The starting design is a 125-residue nanobody that rests on its target, an archaeal PRC-barrel domain-containing protein, through two of its complementarity-determining loops, CDR2 and CDR3.

Target sequence: MSGKEAIPRSKLIGMQVYNPDGTYVGKIEDLAFIPGEKEILVKVRDRYGRSTDVEWDNLGGVGDIVILKEKVEVKPPPEKEKVICPTCGKPATYIQQYKRWYCYNCKKYL

Starting nanobody: QVQLVESGGGSVQAGGSLRLSCAASGRTISDYLMAWFRQAPGKERENVAVISDSGRTTYYAESVKGRFTISRDNAKNTVYLQMNSLKPEDTAVYYCAALSLGGYPFLNEYNYDYWGQGTQVTVSS

Computed backbone of the complex, before any changes:
Amino acid sequence: MSGKEAIPRSKLIGMQVYNPDGTYVGKIEDLAFIPGEKEILVKVRDRYGRSTDVEWDNLGGVGDIVILKEKVEVKPPPEKEKVICPTCGKPATYIQQYKRWYCYNCKKYL
Amino acid sequence: QVQLVESGGGSVQAGGSLRLSCAASGRTISDYLMAWFRQAPGKERENVAVISDSGRTTYYAESVKGRFTISRDNAKNTVYLQMNSLKPEDTAVYYCAALSLGGYPFLNEYNYDYWGQGTQVTVSS
């Protein structure tokens, strides 16, 4: 792709969104506007089913995945305190050696 | 099973260019994020570049931005790394790797499902 092309809203929906450090945020589920505001908000659904608003200007690389310019943290809900796998939804295990959560079902670090 | 075989490594003077290739066999890589990693002597293996399954989105480590270009040809089942303006700091073994799509951190080397054996790149001053 040598030039920039407009991306239809329908192609944005479902795109995986990643942070600049390569960690996963979630999938784009919608675009939204605040009445009286100029900016477009991108609604991103995380692995816990929560929707986080990401400013349009925070979208860095957009193609078949999105890479954000600035990190958005995805923490477990306060009541759960468990990290879950974004693919299978099962609770992950913290691996001290690598200081990362691991999903034994998917055999992946989170 | 996917096998990944790197080629195109070698020795080059600083400022020179090399083009690495990663030929995949056994299965198409069209459903994988593909990456190049490198490991210099005495250092941990680090990500160099990542390319999305369709090739439309790329990521580069800060140290190589503007000098390296990752690309892929899904019809040939091959990934490339064009390395320009090479520096002695780029001396390393370069590895091609494949990551299944699933919302996994793509900078974590331990998430990659398949790895090549690596190709040596040496940049002399």

Residues are numbered sequentially along each chain, not by an antibody scheme. All structures and binding changes described here come from computation, not experiment.

In CDR2, Ser52, Ser54 and Thr57 hydrogen-bond to the target loop around Asp64. In CDR3, Phe106 and Leu107 lie against the target's Asp21–Gly22 turn, Tyr110 and Asn111 meet target Tyr109, and Asp113 forms a salt bridge with target Lys108. Each step alters the parent sequence, meaning the best design so far.

The first step changes serine 54 to arginine and threonine 57 to asparagine, and the variant scores above the starting design. Arg54 keeps the backbone hydrogen bond to target Asp64 but replaces serine's side-chain bond with simple contact. Asn57 gives up threonine's contact with target Ile67 and bonds to the backbone of Gly61, Asp64 and Ile65. Binder Gly55 and Arg56 also gain backbone bonds to Asp64, so a closer fit of the whole loop may explain the gain. Both substitutions are carried forward.

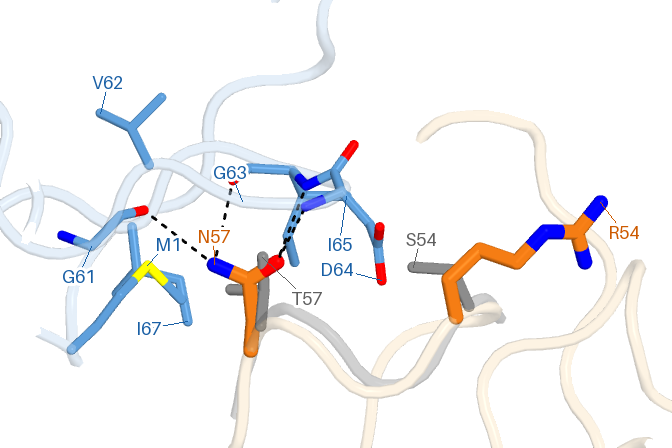
Serine 54 to arginine and threonine 57 to asparagine beside target Gly61 to Ile65, with old side chains gray, new ones orange and target residues blue. The close-ups each come from a single predicted structure, whose polar contacts are dashed; only those that persist from model to model count as bonds in the text.

Changing leucine 99 to serine and phenylalanine 106 to leucine, both in CDR3, is strongly disfavored by the calculation. No reliable pose emerges. Binder Leu99 only grazes target Lys108, whereas Phe106 lies against target Tyr18 and Gly22. Losing the aromatic ring is a plausible cause, but the paired change cannot establish it.

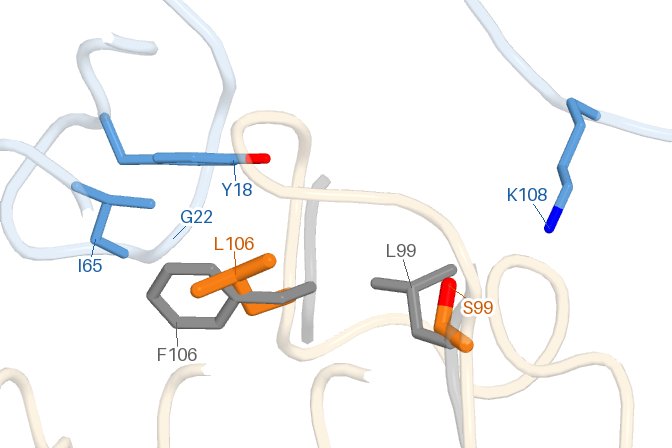
Leucine 99 to serine and phenylalanine 106 to leucine, laid onto the parent pose near target Tyr18, Gly22 and Lys108.

The next step, glycine 55 to aspartate with aspartate 113 to glycine, scores far below the parent sequence. The complex cannot be placed with confidence. Either substitution could be responsible: one puts a negative charge beside target Asp64, and the other removes the salt bridge to target Lys108.

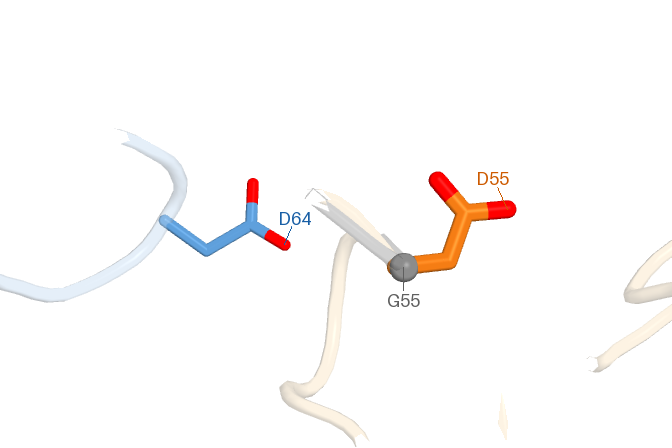
Glycine 55 to aspartate, laid onto the parent pose beside target Asp64.

Leucine 101 to valine leaves the predicted affinity essentially unchanged. Both side chains merely brush target Gln16, so shortening this CDR3 residue costs little, and small contact gains nearby bring no clear benefit. Leucine stays.

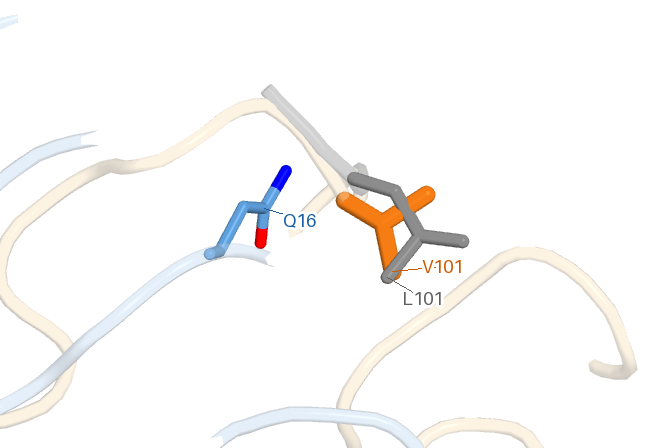
Leucine 101 to valine beside target Gln16.

Glycine 55 to arginine is expected to reduce affinity sharply. Although a positive charge might seem suited to target Asp64, the model finds no dependable pose. Gly55 binds that residue through its backbone, and variants with either charge here fare badly. The CDR2 turn probably needs glycine's small size or conformational freedom.

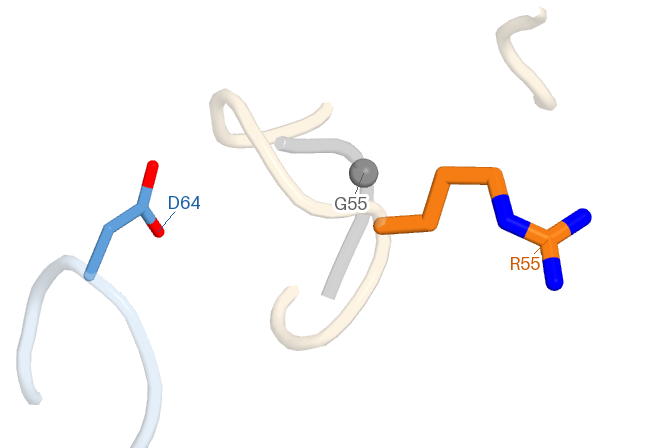
Glycine 55 to arginine beside target Asp64.

The calculation strongly disfavors serine 52 to isoleucine. The serine hydrogen-bonds to target Asp64, which a hydrocarbon side chain cannot do, and the variant has no convincing pose. The hydroxyl appears to help anchor CDR2.

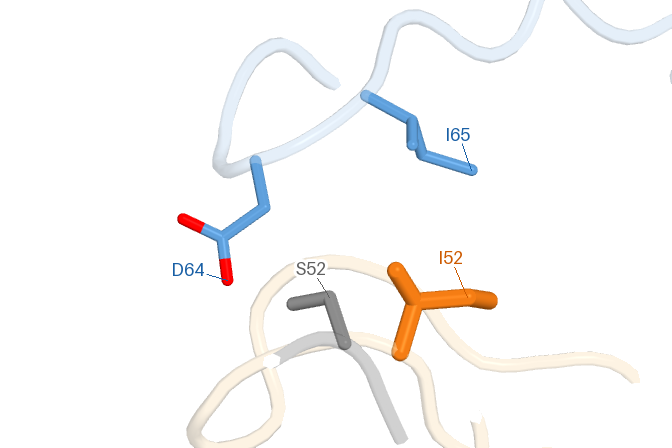
Serine 52 to isoleucine near target Asp64 and Ile65.

With asparagine 57 to phenylalanine and proline 105 to asparagine, the design scores far below the parent sequence. Its placement becomes uncertain. Binder Pro105 makes only glancing contacts, while Asn57 bonds to the backbone of the target's Asp64 loop. A phenyl ring cannot supply such side-chain bonds, which may explain the loss, though neither change is isolated.

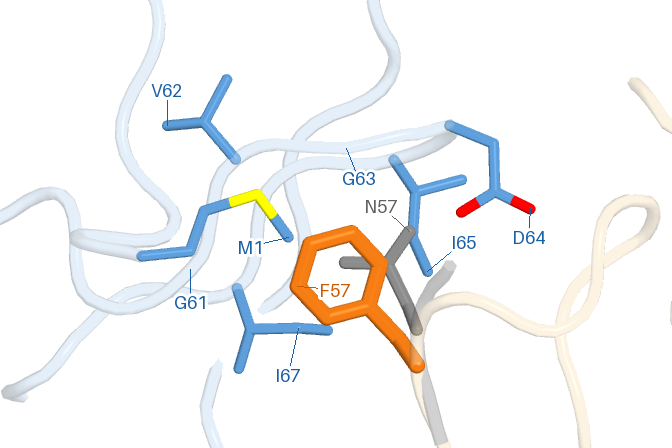
Asparagine 57 to phenylalanine against target Gly61 to Ile65 and Ile67.

Arginine 54 to lysine scores level with the parent sequence. Lysine keeps both the backbone hydrogen bond and the contact with target Asp64, suggesting that arginine's guanidinium group is not specifically needed. Arginine is retained.

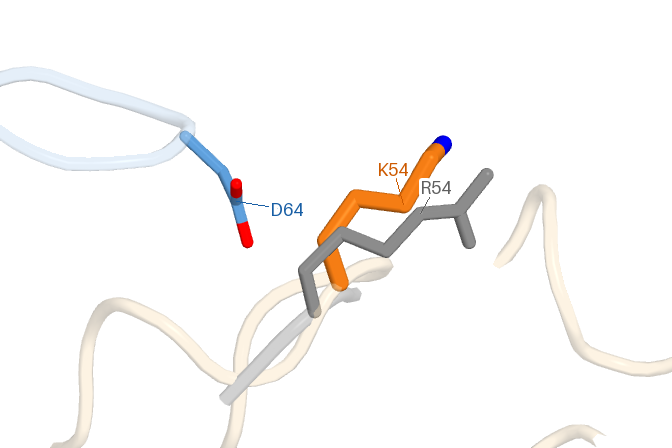
Arginine 54 to lysine beside target Asp64.

Serine 100 to aspartate together with aspartate 113 to glutamate is neither favored nor disfavored. Binder Glu113 preserves the salt bridge to target Lys108, and Asp100 adds another where serine made little contact. The cost of taking more charge out of water may offset the attraction. Neither substitution is kept.

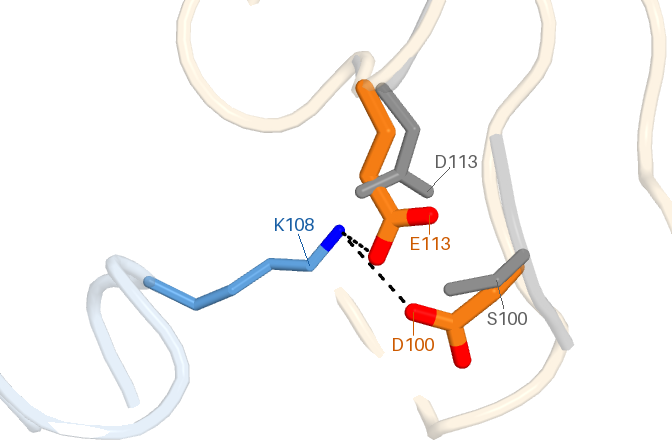
Serine 100 to aspartate and aspartate 113 to glutamate around target Lys108.

Pairing aspartate 53 to tyrosine with proline 105 to leucine is expected to reduce affinity greatly. Binder Asp53 sits near the like charge of target Asp64, yet this variant, which removes that repulsion, yields no trustworthy pose. Both new side chains are larger and could crowd the interface, but the contacts do not settle the cause.

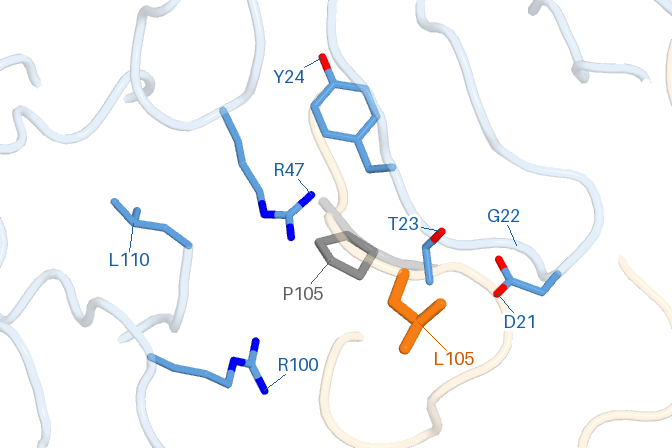
Proline 105 to leucine near target Gly22, Thr23, Tyr24 and Leu110.

Aspartate 53 to arginine with asparagine 57 to phenylalanine falls far below the parent sequence in score. Again no pose is secure, despite the complementary charge offered to target Asp64. Phe57 is common to this variant and an earlier poor one, which casts suspicion on it and leaves the effect of Arg53 unresolved.

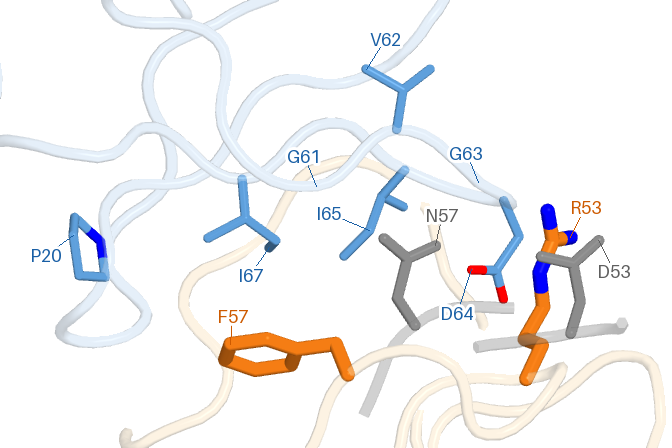
Aspartate 53 to arginine and asparagine 57 to phenylalanine near target Gly63, Asp64 and Ile65.

Leucine 107 to threonine is favored by the calculation. Leucine rests against target Asp21 and Gly22, a polar turn with little to offer a hydrophobic side chain. Threonine instead hydrogen-bonds to the Asp21 backbone, and binder Tyr59 gains contact with the same residue. This better polar match probably accounts for the gain, and Thr107 joins the parent sequence.

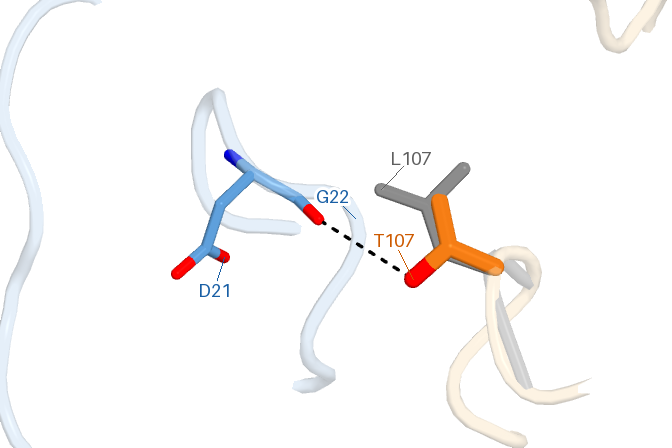
Leucine 107 to threonine beside target Asp21 and Gly22.

Proline 105 to serine is expected to enhance affinity. Proline skims several target residues, including Gly22, Thr23 and Tyr24, whereas serine makes a definite hydrogen bond to the Gly22 backbone. Since the variants carrying asparagine or leucine here scored poorly, albeit with other changes, small size may matter as well as polarity. Ser105 is carried forward.

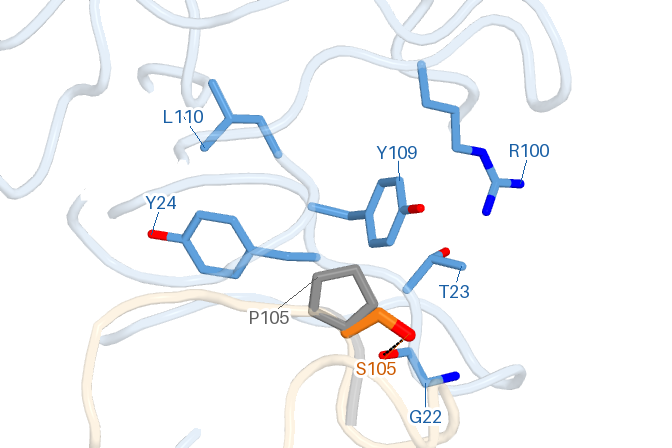
Proline 105 to serine near target Gly22, Thr23 and Tyr24.

The step combining serine 52 to threonine and asparagine 111 to tyrosine scores above the parent sequence. Thr52 keeps the hydrogen bond to target Asp64 and adds contact with Ile65, so a branched residue is tolerated here when it carries a hydroxyl. Tyr111 exchanges asparagine's bonds to target Lys108 and Tyr109 for bonds to Arg100 and the Leu110 backbone, while lying along Lys108.

Nearby, binder Gly103 gains a backbone bond to target Tyr18, and binder Tyr104 leaves target Thr87 and Lys108 to pair its backbone with that of Tyr24. The benefit cannot be divided between the substitutions, and both are kept.

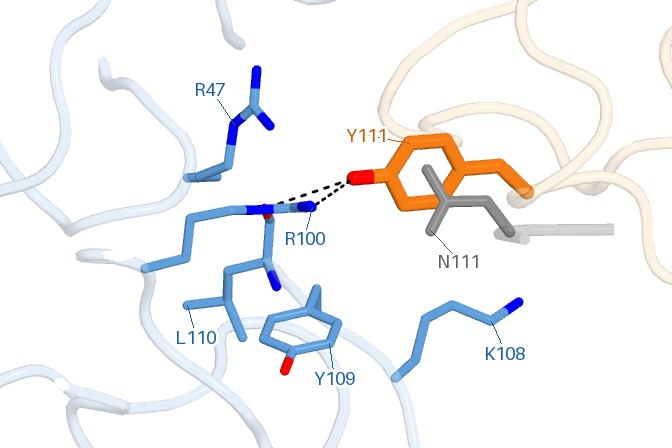
Asparagine 111 to tyrosine among target Arg100, Lys108, Tyr109 and Leu110.

Tyrosine 104 to glutamate is strongly disfavored. The binder's tyrosine nestles against target Tyr24, Arg47 and Leu110. Glutamate keeps the backbone pairing with Tyr24 and forms a salt bridge with Arg47, but the pose shifts and binder Ser105 loses its bond to target Gly22. The new charge pair apparently cannot replace the ring's broad contact.

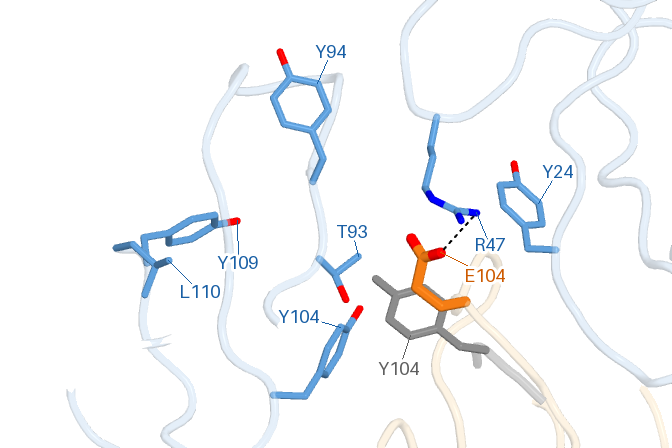
Tyrosine 104 to glutamate near target Tyr24, Arg47 and Leu110.

A large reduction in affinity is predicted for arginine 56 to glutamate with tyrosine 110 to tryptophan. In the current parent sequence, Arg56 forms a salt bridge with target Asp64; glutamate keeps the backbone bond but sets like charges together. Binder Trp110 has no persistent contact, whereas the tyrosine both touches target Tyr109 and bonds to its backbone. Either loss could contribute.

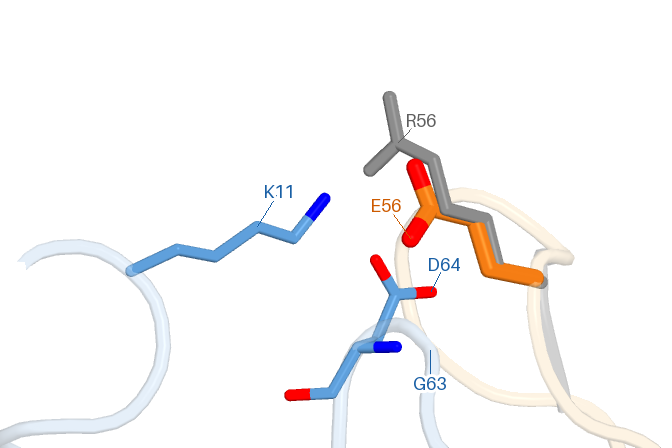
Arginine 56 to glutamate near target Lys11, Gly63 and Asp64.

Restoring two starting residues, threonine 107 to leucine and tyrosine 111 to asparagine, scores well below the parent sequence, a large loss. The side-chain bonds to target Asp21 and Arg100 disappear, and binder Tyr104 leaves target Tyr24 and returns to Thr87. Because Thr52 is still present, this suggests that Tyr111 helps position Tyr104, although the separate cost of each reversal is unknown.

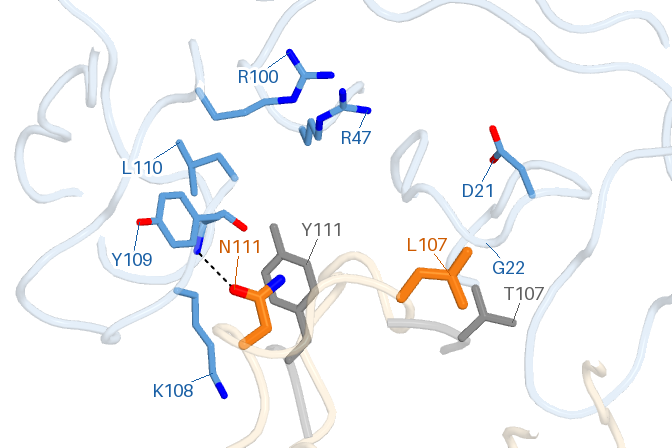
Threonine 107 to leucine and tyrosine 111 to asparagine near target Asp21, Gly22, Arg100 and Lys108.

Tyrosine 104 to arginine is expected to weaken binding greatly. The arginine loses the contacts with target Tyr24, Arg47 and Leu110 and touches the target's own Tyr104 instead. Binder Tyr110 and Tyr111 also lose their bonds to target Tyr109 and Arg100. With both charges disfavored here, the missing ring is a likelier explanation than repulsion from Arg47 alone.

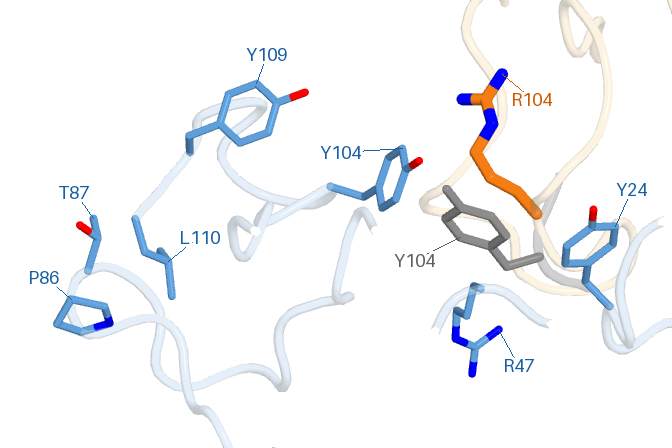
Tyrosine 104 to arginine near target Tyr24, Arg47 and Tyr104.

Threonine 52 to phenylalanine with tyrosine 104 to valine is heavily disfavored by the calculation. Phe52 touches target Tyr18, Asp64 and Ile65 but cannot hydrogen-bond to Asp64. Val104 contacts target Tyr104 and abandons the site at Tyr24. The effects are not separable, but both fit the earlier results at these positions.

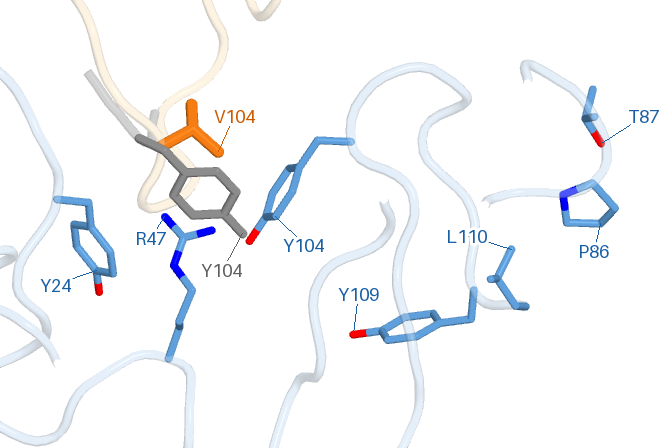
Tyrosine 104 to valine near target Tyr24, Arg47 and Tyr104.

The best design therefore carries Thr52, Arg54, Asn57, Ser105, Thr107 and Tyr111. It scores far above the starting design, and its interface is predicted with confidence.

Final nanobody: QVQLVESGGGSVQAGGSLRLSCAASGRTISDYLMAWFRQAPGKERENVAVITDRGRNTYYAESVKGRFTISRDNAKNTVYLQMNSLKPEDTAVYYCAALSLGGYSFTNEYYYDYWGQGTQVTVSS

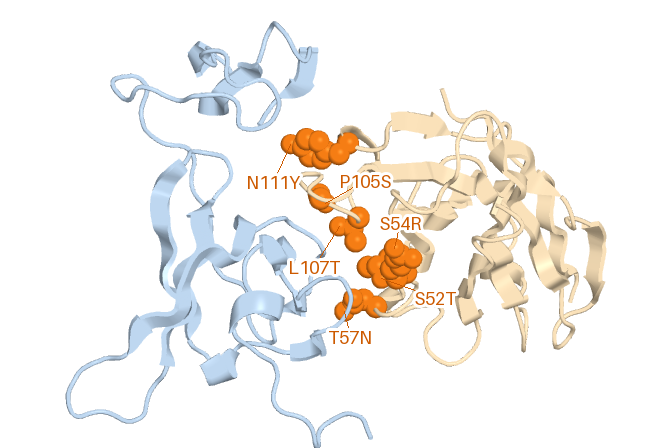
The final complex, with the target pale blue, the binder pale orange and the side chains that differ from the start as orange spheres.

Against the target's Asp64 loop, the predictions favor a CDR2 rich in hydrogen bonds, with a small hydroxyl residue at binder position 52, glycine at 55 and asparagine at 57. Arginine and lysine serve equally at 54, and Arg56 supplies a salt bridge. Variants with hydrophobic residues at 52 or 57, or a charged residue at 55, all score poorly.

In CDR3, they favor small hydroxyl side chains at binder positions 105 and 107 to meet the backbone of target Gly22 and Asp21. Aromatic residues appear to carry much of the rest, above all Tyr104 against target Tyr24, Arg47 and Leu110. The evidence for Phe106, Tyr110 and Tyr111 comes only from paired changes. Either acidic residue at binder position 113 can pair with target Lys108, and a further acid there brings no evident benefit. The changes to avoid are those that trade a well-placed ring or hydrogen bond for mere bulk or an attractive-looking charge.